# Reading an antibody interface with a DUF4440 protein, swap by swap

The starting design is an antibody Fv modeled against a DUF4440 domain-containing protein from Deinococcus. It sits mainly on its heavy-chain loops, across a patch of helix, strand and loop.

Target sequence: MPDLDALLALDDRWNAAYHHGDPTALEGVLAADWLGFLPDGRSISRADLITHFPVDPAPTLMIERHAARIHGDTAVTRLTLYEGPNRIQSVLRVYAHADGHWQAISAQVVP

Starting design: VH: QVQLVQSGAEVKKPGASVKVSCKAFGYLFFLFKIHWVRQAPGQGLEWVGWIRIYNGDTNYAQKFQGRVTMTRDTSISTAYMELSRLRSDDTAVYYCARSHVVQSQLDIWGQGTMVTVSS VL: DIQMTQSPSSVSASVGDRVTIACRASESVDNHVNWYQQRPGKAPQLLIYAADNLYSGVPSRFSGSGSGTDFTLTINSLQPEDFATYYCQQYYNEPVTFGGGTKLEIK

The two are predicted to dock like this:
Amino acid sequence: MPDLDALLALDDRWNAAYHHGDPTALEGVLAADWLGFLPDGRSISRADLITHFPVDPAPTLMIERHAARIHGDTAVTRLTLYEGPNRIQSVLRVYAHADGHWQAISAQVVP
Amino acid sequence: QVQLVQSGAEVKKPGASVKVSCKAFGYLFFLFKIHWVRQAPGQGLEWVGWIRIYNGDTNYAQKFQGRVTMTRDTSISTAYMELSRLRSDDTAVYYCARSHVVQSQLDIWGQGTMVTVSS
Amino acid sequence: DIQMTQSPSSVSASVGDRVTIACRASESVDNHVNWYQQRPGKAPQLLIYAADNLYSGVPSRFSGSGSGTDFTLTINSLQPEDFATYYCQQYYNEPVTFGGGTKLEIK
């Protein structure tokens, strides 16, 4: 039931939100109680992410997925964001499968 | 309202240091980078470097390596640029400007801080 | 470092004119070019990002085009408030570099 293609499609929809400057695209990606973490241990809410998401398109942003792993009803993806040749940040995204679909439940900006 | 407010003008002698502050208002400071860009009188814009607020990482133009230090204090939403061993050709207006950590356009700029280096 | 060369260094035009400003990169920067307006005595303001994207709140008379090494900022129907200096800026590679500027004077 949990399948990799569905996970990757959701992870790609998150990436497309950056490319299009469209935080509303995240509504079907992020769980209602989604919580993100910064390298210094601070957290940001779903509302914080959406409200401060870049609304100008970033067509030059490169996003490379290094890993995707499913274990039961849980999955993680690991990505790095680049601007041209320059690394911007690496992120771990965490997904849960429930009610027949995946949702993102957390992310950690890698220290 | 989103804005960056910089410290006031400075007059320094050659060999001294200057530390310019840039206080952020109206947005989540730690989701952005602060760039420093200077402009000598009658001249164009010159990039000094940036600081990524959430982790303190910096990237400096090679010209300033060893003389510039960029820091931030997230508790007061303030970024700093310190330039040491000042020379007369460091006389310029120093701007701070923000970009989102995943972008590079400088969408909000501070008002600028004039630093004058004279004997 | 990637050099950005702007031309012309200055231009005089009348209100209502169409003005075109060019920027050339010393090597390909894809579409990683921004344009800024700086009015006398003021900080720069973002106009165009990623070569041809109009920044929010910027009047539609401004437009950008180009890719690779050759970029253009166009102002249609020049207004009195457009008297300013314009800078292109590449961000394809660090250090970030700006063009030398183009001063637009209103006749």

Every structure and every verdict on binding here comes from computation, not measurement. Binder residues carry H: or L: for the heavy or light chain, target residues have no prefix, and numbering runs sequentially along each chain.

In CDR-H1, H:Leu28 rests against helical Asp48 and His52, H:Leu31 also meets His52, and H:Phe30 lies on Leu38. In CDR-H2, H:Arg52 reaches Ile88, while H:Tyr54 covers Pro39 and Val109. CDR-H3 gathers around Pro54, and the light chain contributes L:Tyr49 against Asp56.

## 1. L:N53Y

L:Asn53, in CDR-L2, has no lasting contact with the target. Carrying L:N53Y, the design is predicted to bind more strongly than the start, and it becomes the running best.

The tyrosine lies against Pro57 and Pro59 in a target loop. Aromatic rings pair well with proline rings, which probably explains the gain.

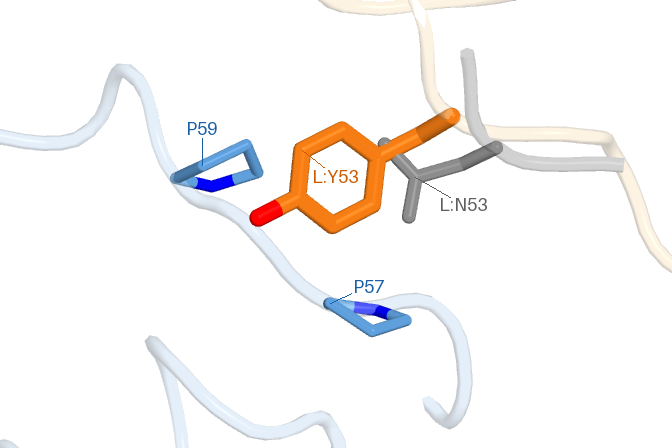
L:N53Y beside Pro57 and Pro59, with the old side chain gray, the new one orange and target residues blue. Dashes in these pictures mark polar contacts in a single prediction; the description keeps to bonds found in a majority of the models.

## 2. H:L31H

This swap puts histidine in place of the CDR-H1 leucine that leans on His52. Predicted target engagement is reduced, so the leucine stays.

The histidine only grazes Ile44 and His52. H:Leu28 loses Asp48, H:Phe30 loses Ile44, H:Gln103 loses Pro54, and H:Asp107 comes near the similarly charged Asp56. A more polar ring seems to unsettle packing well beyond its own site.

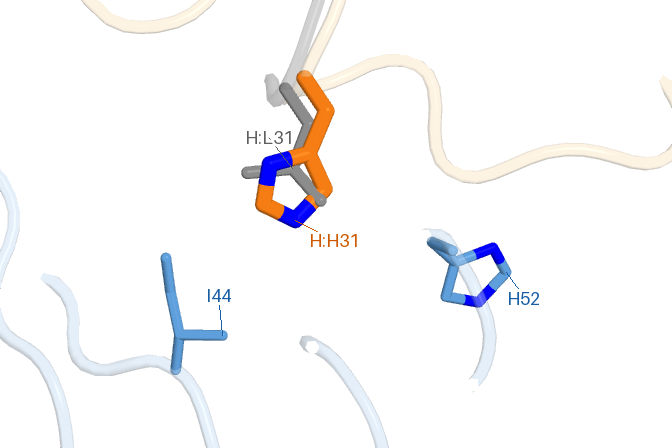
H:L31H with the target's Ile44 and His52.

## 3. H:L28F and L:Y53N

One swap enlarges H:Leu28, which touches Asp48 and His52, while the other removes the tyrosine on Pro57 and Pro59. When the pair is modeled, the complex is greatly destabilized, and neither is kept.

No reliable binding arrangement emerges, so there are no contacts to read. The start does dock with L:Asn53, which suggests that phenylalanine fits poorly beside the helix, adding to the cost of the lost tyrosine.

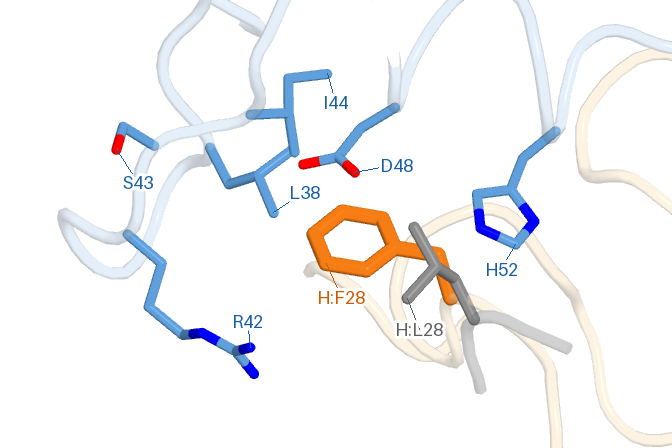
H:L28F with nearby target residues, including Ile44, Asp48 and His52.

## 4. L:A50L

Leucine replaces L:Ala50, a small CDR-L2 residue set against Pro59. In sum, the prediction is a setback, and alanine stays.

Leucine still touches Pro59, and H:Leu28 even gains a backbone hydrogen bond to His52. The contacts do not explain the loss, though the extra bulk may be awkward here.

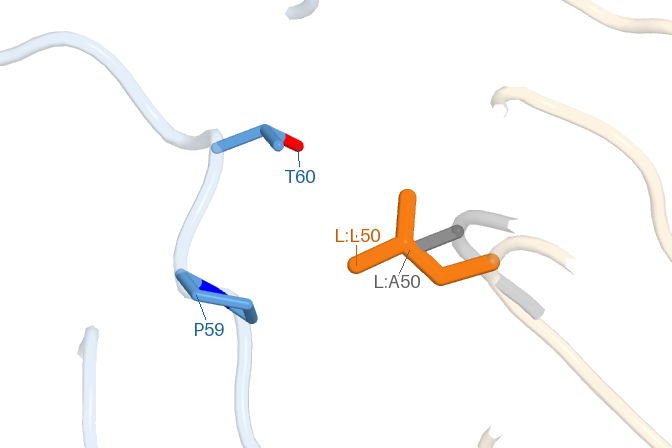
L:A50L next to the target's Pro59 and Thr60.

## 5. L:A50R

The same alanine on Pro59 now becomes arginine. Binding-wise, the variant is predicted to be severely impaired, and it is dropped.

The model cannot place this binder with any certainty. With leucine also unfavorable, limited room is the likely common cause, and burying a charge could add to the penalty.

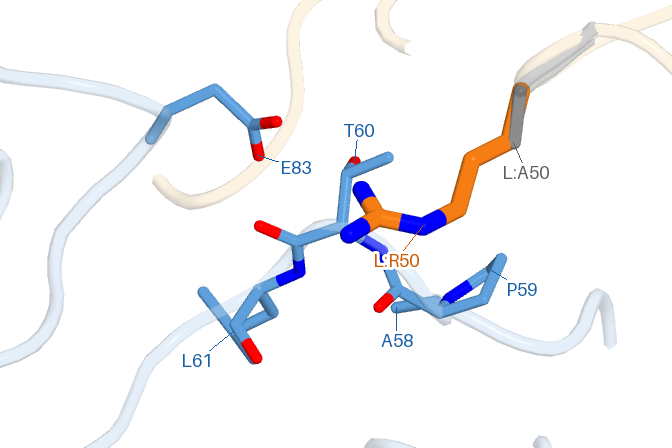
L:A50R laid onto the earlier design's pose, near Pro59, Thr60 and Glu83.

## 6. L:E94Y

L:Glu94, in CDR-L3, just brushes Asn86. With L:E94Y, the design is expected to be a stronger binder than the running best, and it takes over.

Tyrosine settles against Asn86. Its broad ring probably offers this loop residue more surface than a flexible, charged glutamate does.

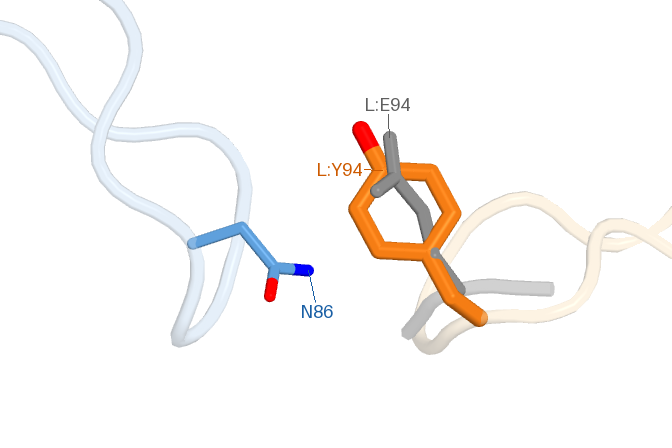
L:E94Y beside the target's Asn86.

## 7. L:Y92W

Tryptophan replaces L:Tyr92, which rests on Pro85 and makes a backbone hydrogen bond to Asn86. Modeled engagement is comparable to the running best, which keeps its tyrosine.

The larger ring preserves both contacts and adds Gly84, but neighboring L:Tyr91 loses its packing against Thr60. The gain and loss may cancel.

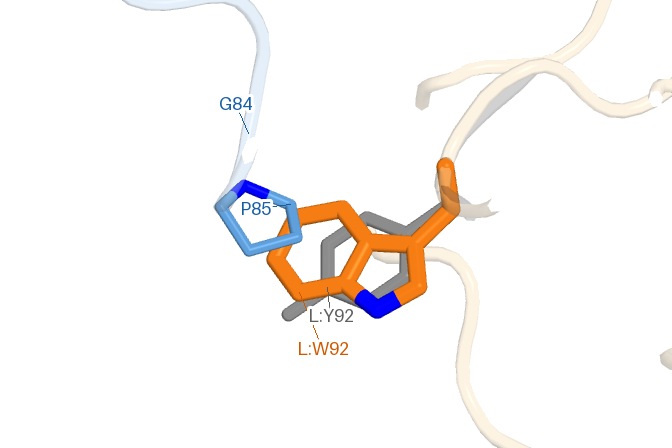
L:Y92W with the target's Gly84 and Pro85.

## 8. H:Y54L

In the running best, H:Tyr54 covers Leu38, Pro39 and Val109 and hydrogen-bonds to Gln89. When H:Y54L is modeled, the complex is destabilized, so tyrosine remains.

Leucine holds on to Leu38 and Pro39 but loses Val109 and Gln89. Hydrophobicity alone seems insufficient, as spanning these strand residues probably takes the ring's reach and its hydroxyl.

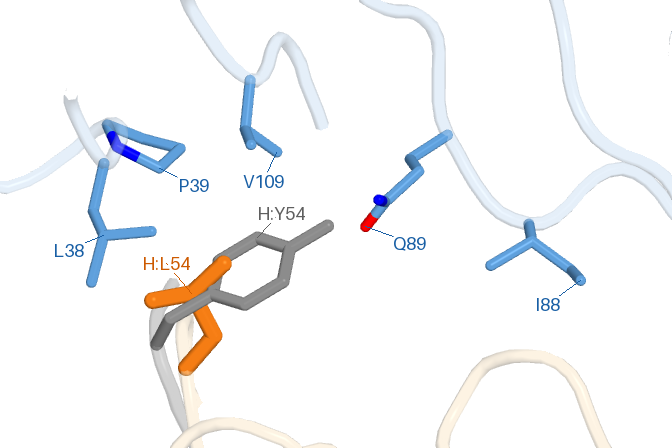
H:Y54L among the target's Leu38, Pro39, Ile88, Gln89 and Val109.

## 9. L:Y92F

This swap removes the hydroxyl from L:Tyr92, the CDR-L3 residue on Pro85 and Asn86. The computed result is a neutral change, and it is not carried forward.

Phenylalanine keeps the Pro85 packing and the backbone hydrogen bond to Asn86. Neither needs a hydroxyl, which may be why all three aromatics perform alike.

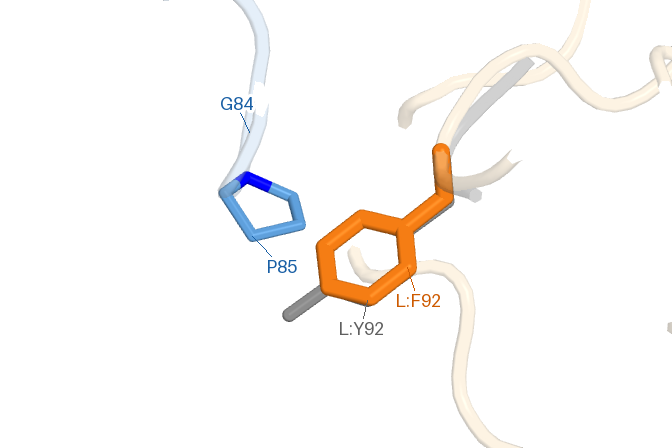
L:Y92F beside the target's Gly84 and Pro85.

## 10. H:N55D

H:Asn55, in CDR-H2, has no consistent partner on the target, and aspartate adds a negative charge with little change in shape. Predicted binding is greatly improved, making this the running best.

The aspartate only skims Pro39 and Pro111, too little to explain so large a gain. Longer-range electrostatics or a better-positioned CDR-H2 loop could contribute, but both are guesses.

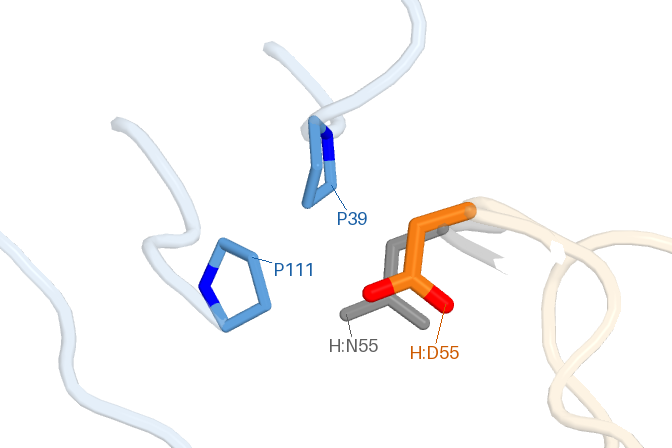
H:N55D near the target's Pro39 and Pro111.

## 11. H:F30L

H:Phe30 now lies across the strand residues Leu38, Arg42 and Ile44. Carrying H:F30L, the design is predicted to bind much like the running best, which stands.

Leucine keeps Leu38 and Arg42 but gives up Ile44. Elsewhere, H:Asp55 settles on Pro39, H:Thr74 meets Arg42 and L:Asn93 hydrogen-bonds to Asn86, perhaps making up the difference.

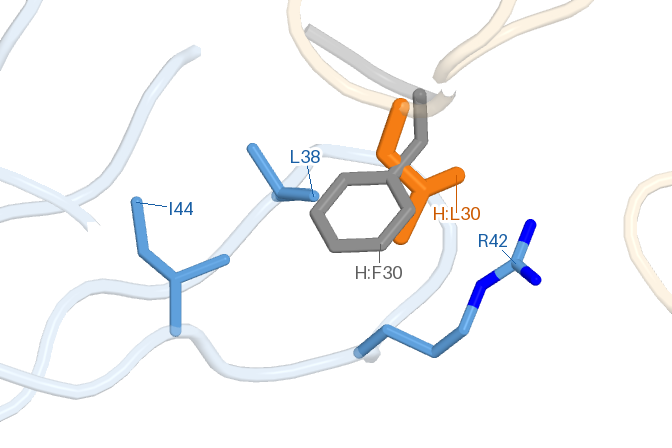
H:F30L with the target's Leu38, Arg42 and Ile44.

## 12. H:F30L and L:H32F

The swap over Leu38, Arg42 and Ile44 returns alongside one in CDR-L1. There, L:His32 touches Thr60, Glu83 and Gly84, hydrogen-bonding to Glu83 and the Gly84 backbone. Predicted engagement improves, and both swaps enter the running best.

L:Phe32 keeps the packing without those hydrogen bonds, and H:Ser104 now bonds to Glu83. H:Leu30 again holds Leu38 and Arg42, with H:Thr74 joining on Arg42. Since H:F30L alone is neutral, L:H32F probably drives the gain, at least in this pairing. A nonpolar ring may fit well when serine can satisfy the glutamate.

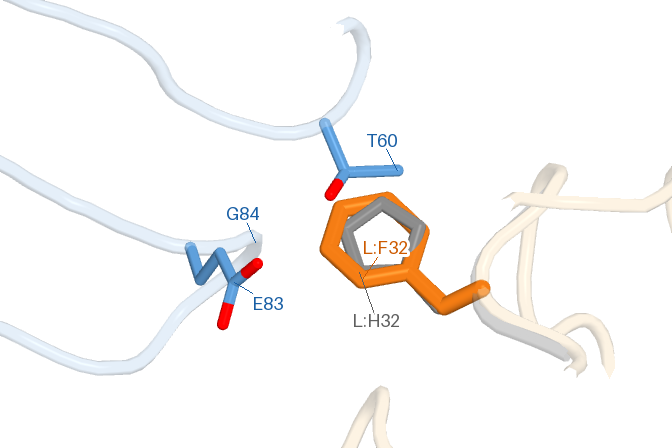
L:H32F against the target's Thr60, Glu83 and Gly84.

## 13. L:Y91F

L:Tyr91, in CDR-L3, sits against Thr60 and Glu83 and hydrogen-bonds to Thr60. When L:Y91F is modeled, the stability of the complex is essentially unaffected, and tyrosine stays.

Phenylalanine loses the hydrogen bond but touches both residues, so the ring appears to do most of the work. A hydrogen bond can add little when water is an equally good partner.

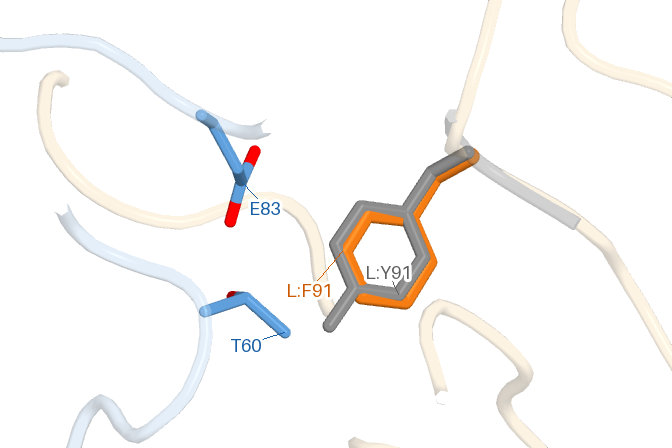
L:Y91F beside the target's Thr60 and Glu83.

## 14. H:V102G

Glycine removes the side chain of H:Val102, the CDR-H3 residue now nestled against Tyr18 and Leu81. The prediction amounts to a major setback, and valine is retained.

Glycine makes only glancing contact with Leu61 and Ile88. It probably leaves a hydrophobic patch unfilled, and it may loosen the loop as well.

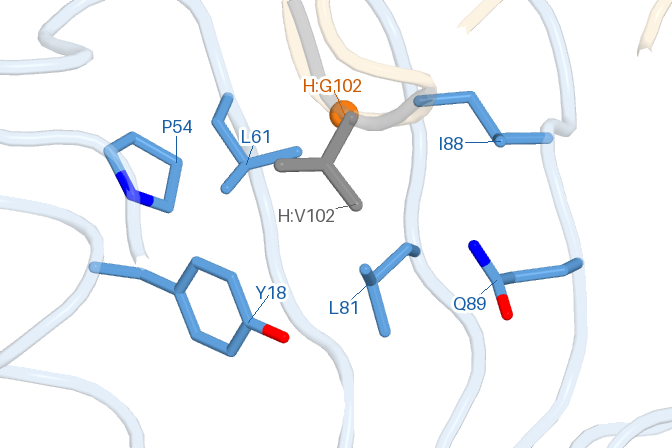
H:V102G amid target residues including Tyr18, Leu61, Leu81 and Ile88.

## 15. L:Y55H

Histidine replaces L:Tyr55, which leans on Asp56 from CDR-L2. In terms of predicted binding, the variant is about unchanged, so the running best holds.

The histidine hydrogen-bonds to Asp56, apparently trading packing for a polar contact of similar worth.

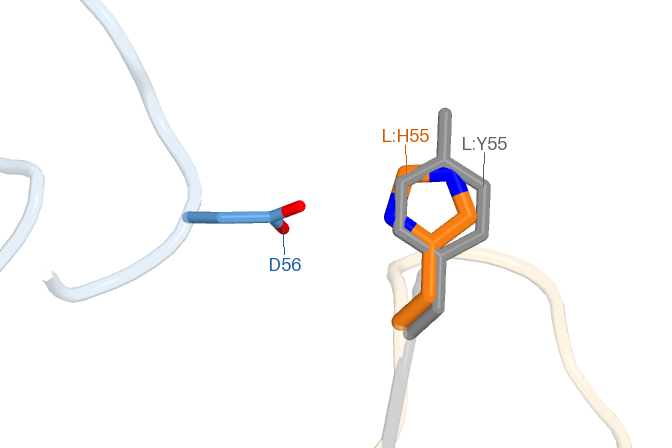
L:Y55H next to the target's Asp56.

## 16. H:L28Q and L:Y92N

Polar amides replace H:Leu28, on Asp48 and His52, and L:Tyr92, which touches Gly84 and Pro85 and bonds to Asn86. Carrying both, the design is expected to bind more weakly than the running best and is set aside.

H:Gln28 keeps His52 but loses Asp48. L:Asn92 keeps Pro85 and the backbone bond to Asn86 but loses Gly84. Thinner packing is the likely cause, though the two effects cannot be separated.

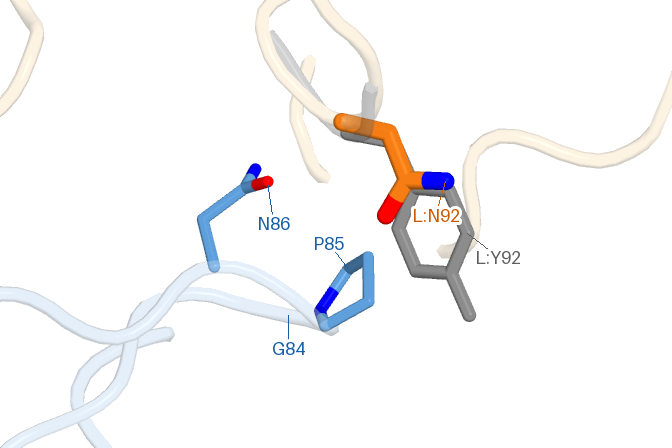
L:Y92N with the target's Gly84, Pro85 and Asn86.

## 17. L:Y55K and L:Y94V

Two tyrosines change here: L:Tyr55 on Asp56 and L:Tyr94 on Asn86. Computed engagement is comparable to the running best, and neither swap is adopted.

Lysine lies against Asp56 and forms a salt bridge with it, while valine has no stable target contact. The new charge pair may offset the lost Asn86 packing, but neither swap is tested alone.

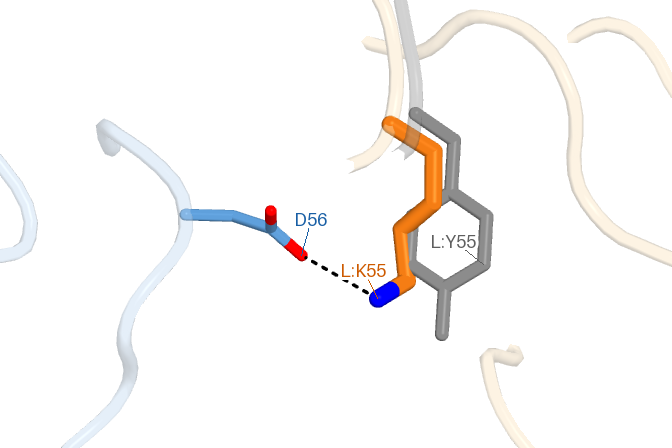
L:Y55K beside the target's Asp56.

## 18. H:L28S and L:N31Y

Serine replaces H:Leu28 on Asp48 and His52, and tyrosine replaces L:Asn31, a CDR-L1 residue in faint contact with Thr60. Modeled together, the swaps destabilize the complex, and both are left behind.

L:Tyr31 meets Pro59 and Thr60 and hydrogen-bonds to the Pro59 backbone. H:Ser28 touches His52 and makes a backbone hydrogen bond to it, but loses Asp48. Losing leucine may outweigh the additions, in line with design 16, although the tyrosine could also be responsible.

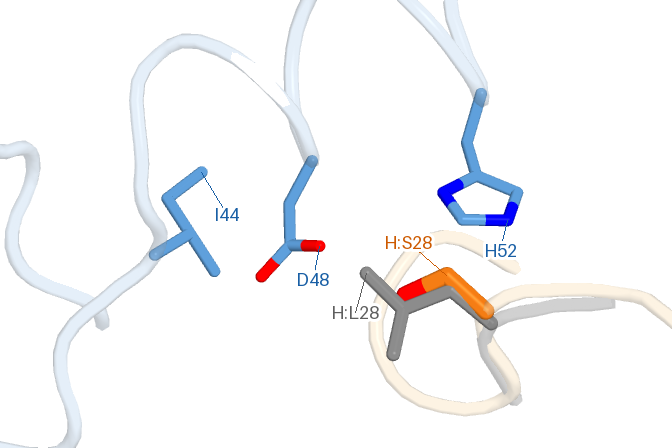
H:L28S with the target's Ile44, Asp48 and His52.

## The final design

Design 12 is the best overall, with a confidently modeled interface and far stronger predicted binding than the start. It carries H:F30L, H:N55D, L:H32F, L:N53Y and L:E94Y.

Final sequence: VH: QVQLVQSGAEVKKPGASVKVSCKAFGYLFLLFKIHWVRQAPGQGLEWVGWIRIYDGDTNYAQKFQGRVTMTRDTSISTAYMELSRLRSDDTAVYYCARSHVVQSQLDIWGQGTMVTVSS VL: DIQMTQSPSSVSASVGDRVTIACRASESVDNFVNWYQQRPGKAPQLLIYAADYLYSGVPSRFSGSGSGTDFTLTINSLQPEDFATYYCQQYYNYPVTFGGGTKLEIK

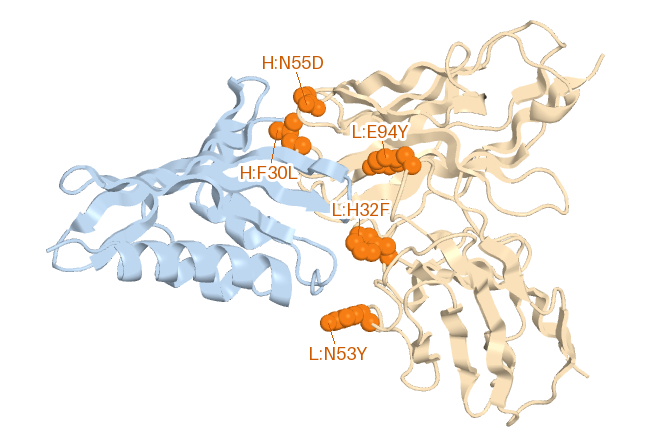
The whole final complex, with the target pale blue, the binder pale orange and side chains that differ from the start as orange spheres.

## What this target wants

On the heavy chain, the predictions favor well-fitted hydrophobic side chains: H:Val102 against Tyr18 and Leu81, H:Leu31 at His52, and H:Tyr54 spanning Leu38, Pro39 and Val109 while bonding to Gln89. Leucine also looks preferable at H:28, though every replacement there comes with a second swap. Aspartate is strongly favored over asparagine at H:55, for reasons the contacts leave open.

On the light chain, they favor aromatic rings against the target's loops: L:Tyr53 on Pro57 and Pro59, L:Tyr94 on Asn86, and probably L:Phe32 on Thr60, Glu83 and Gly84. The rings at L:91 and L:92 can each do without a hydroxyl. There is also latitude at L:55, where tyrosine or histidine can face Asp56, and at H:30, which accepts leucine or phenylalanine.

The predictions argue against a large side chain at L:50, glycine at H:102, histidine at H:31 and leucine at H:54. Across this surface, they generally reward close packing more consistently than extra hydrogen bonds.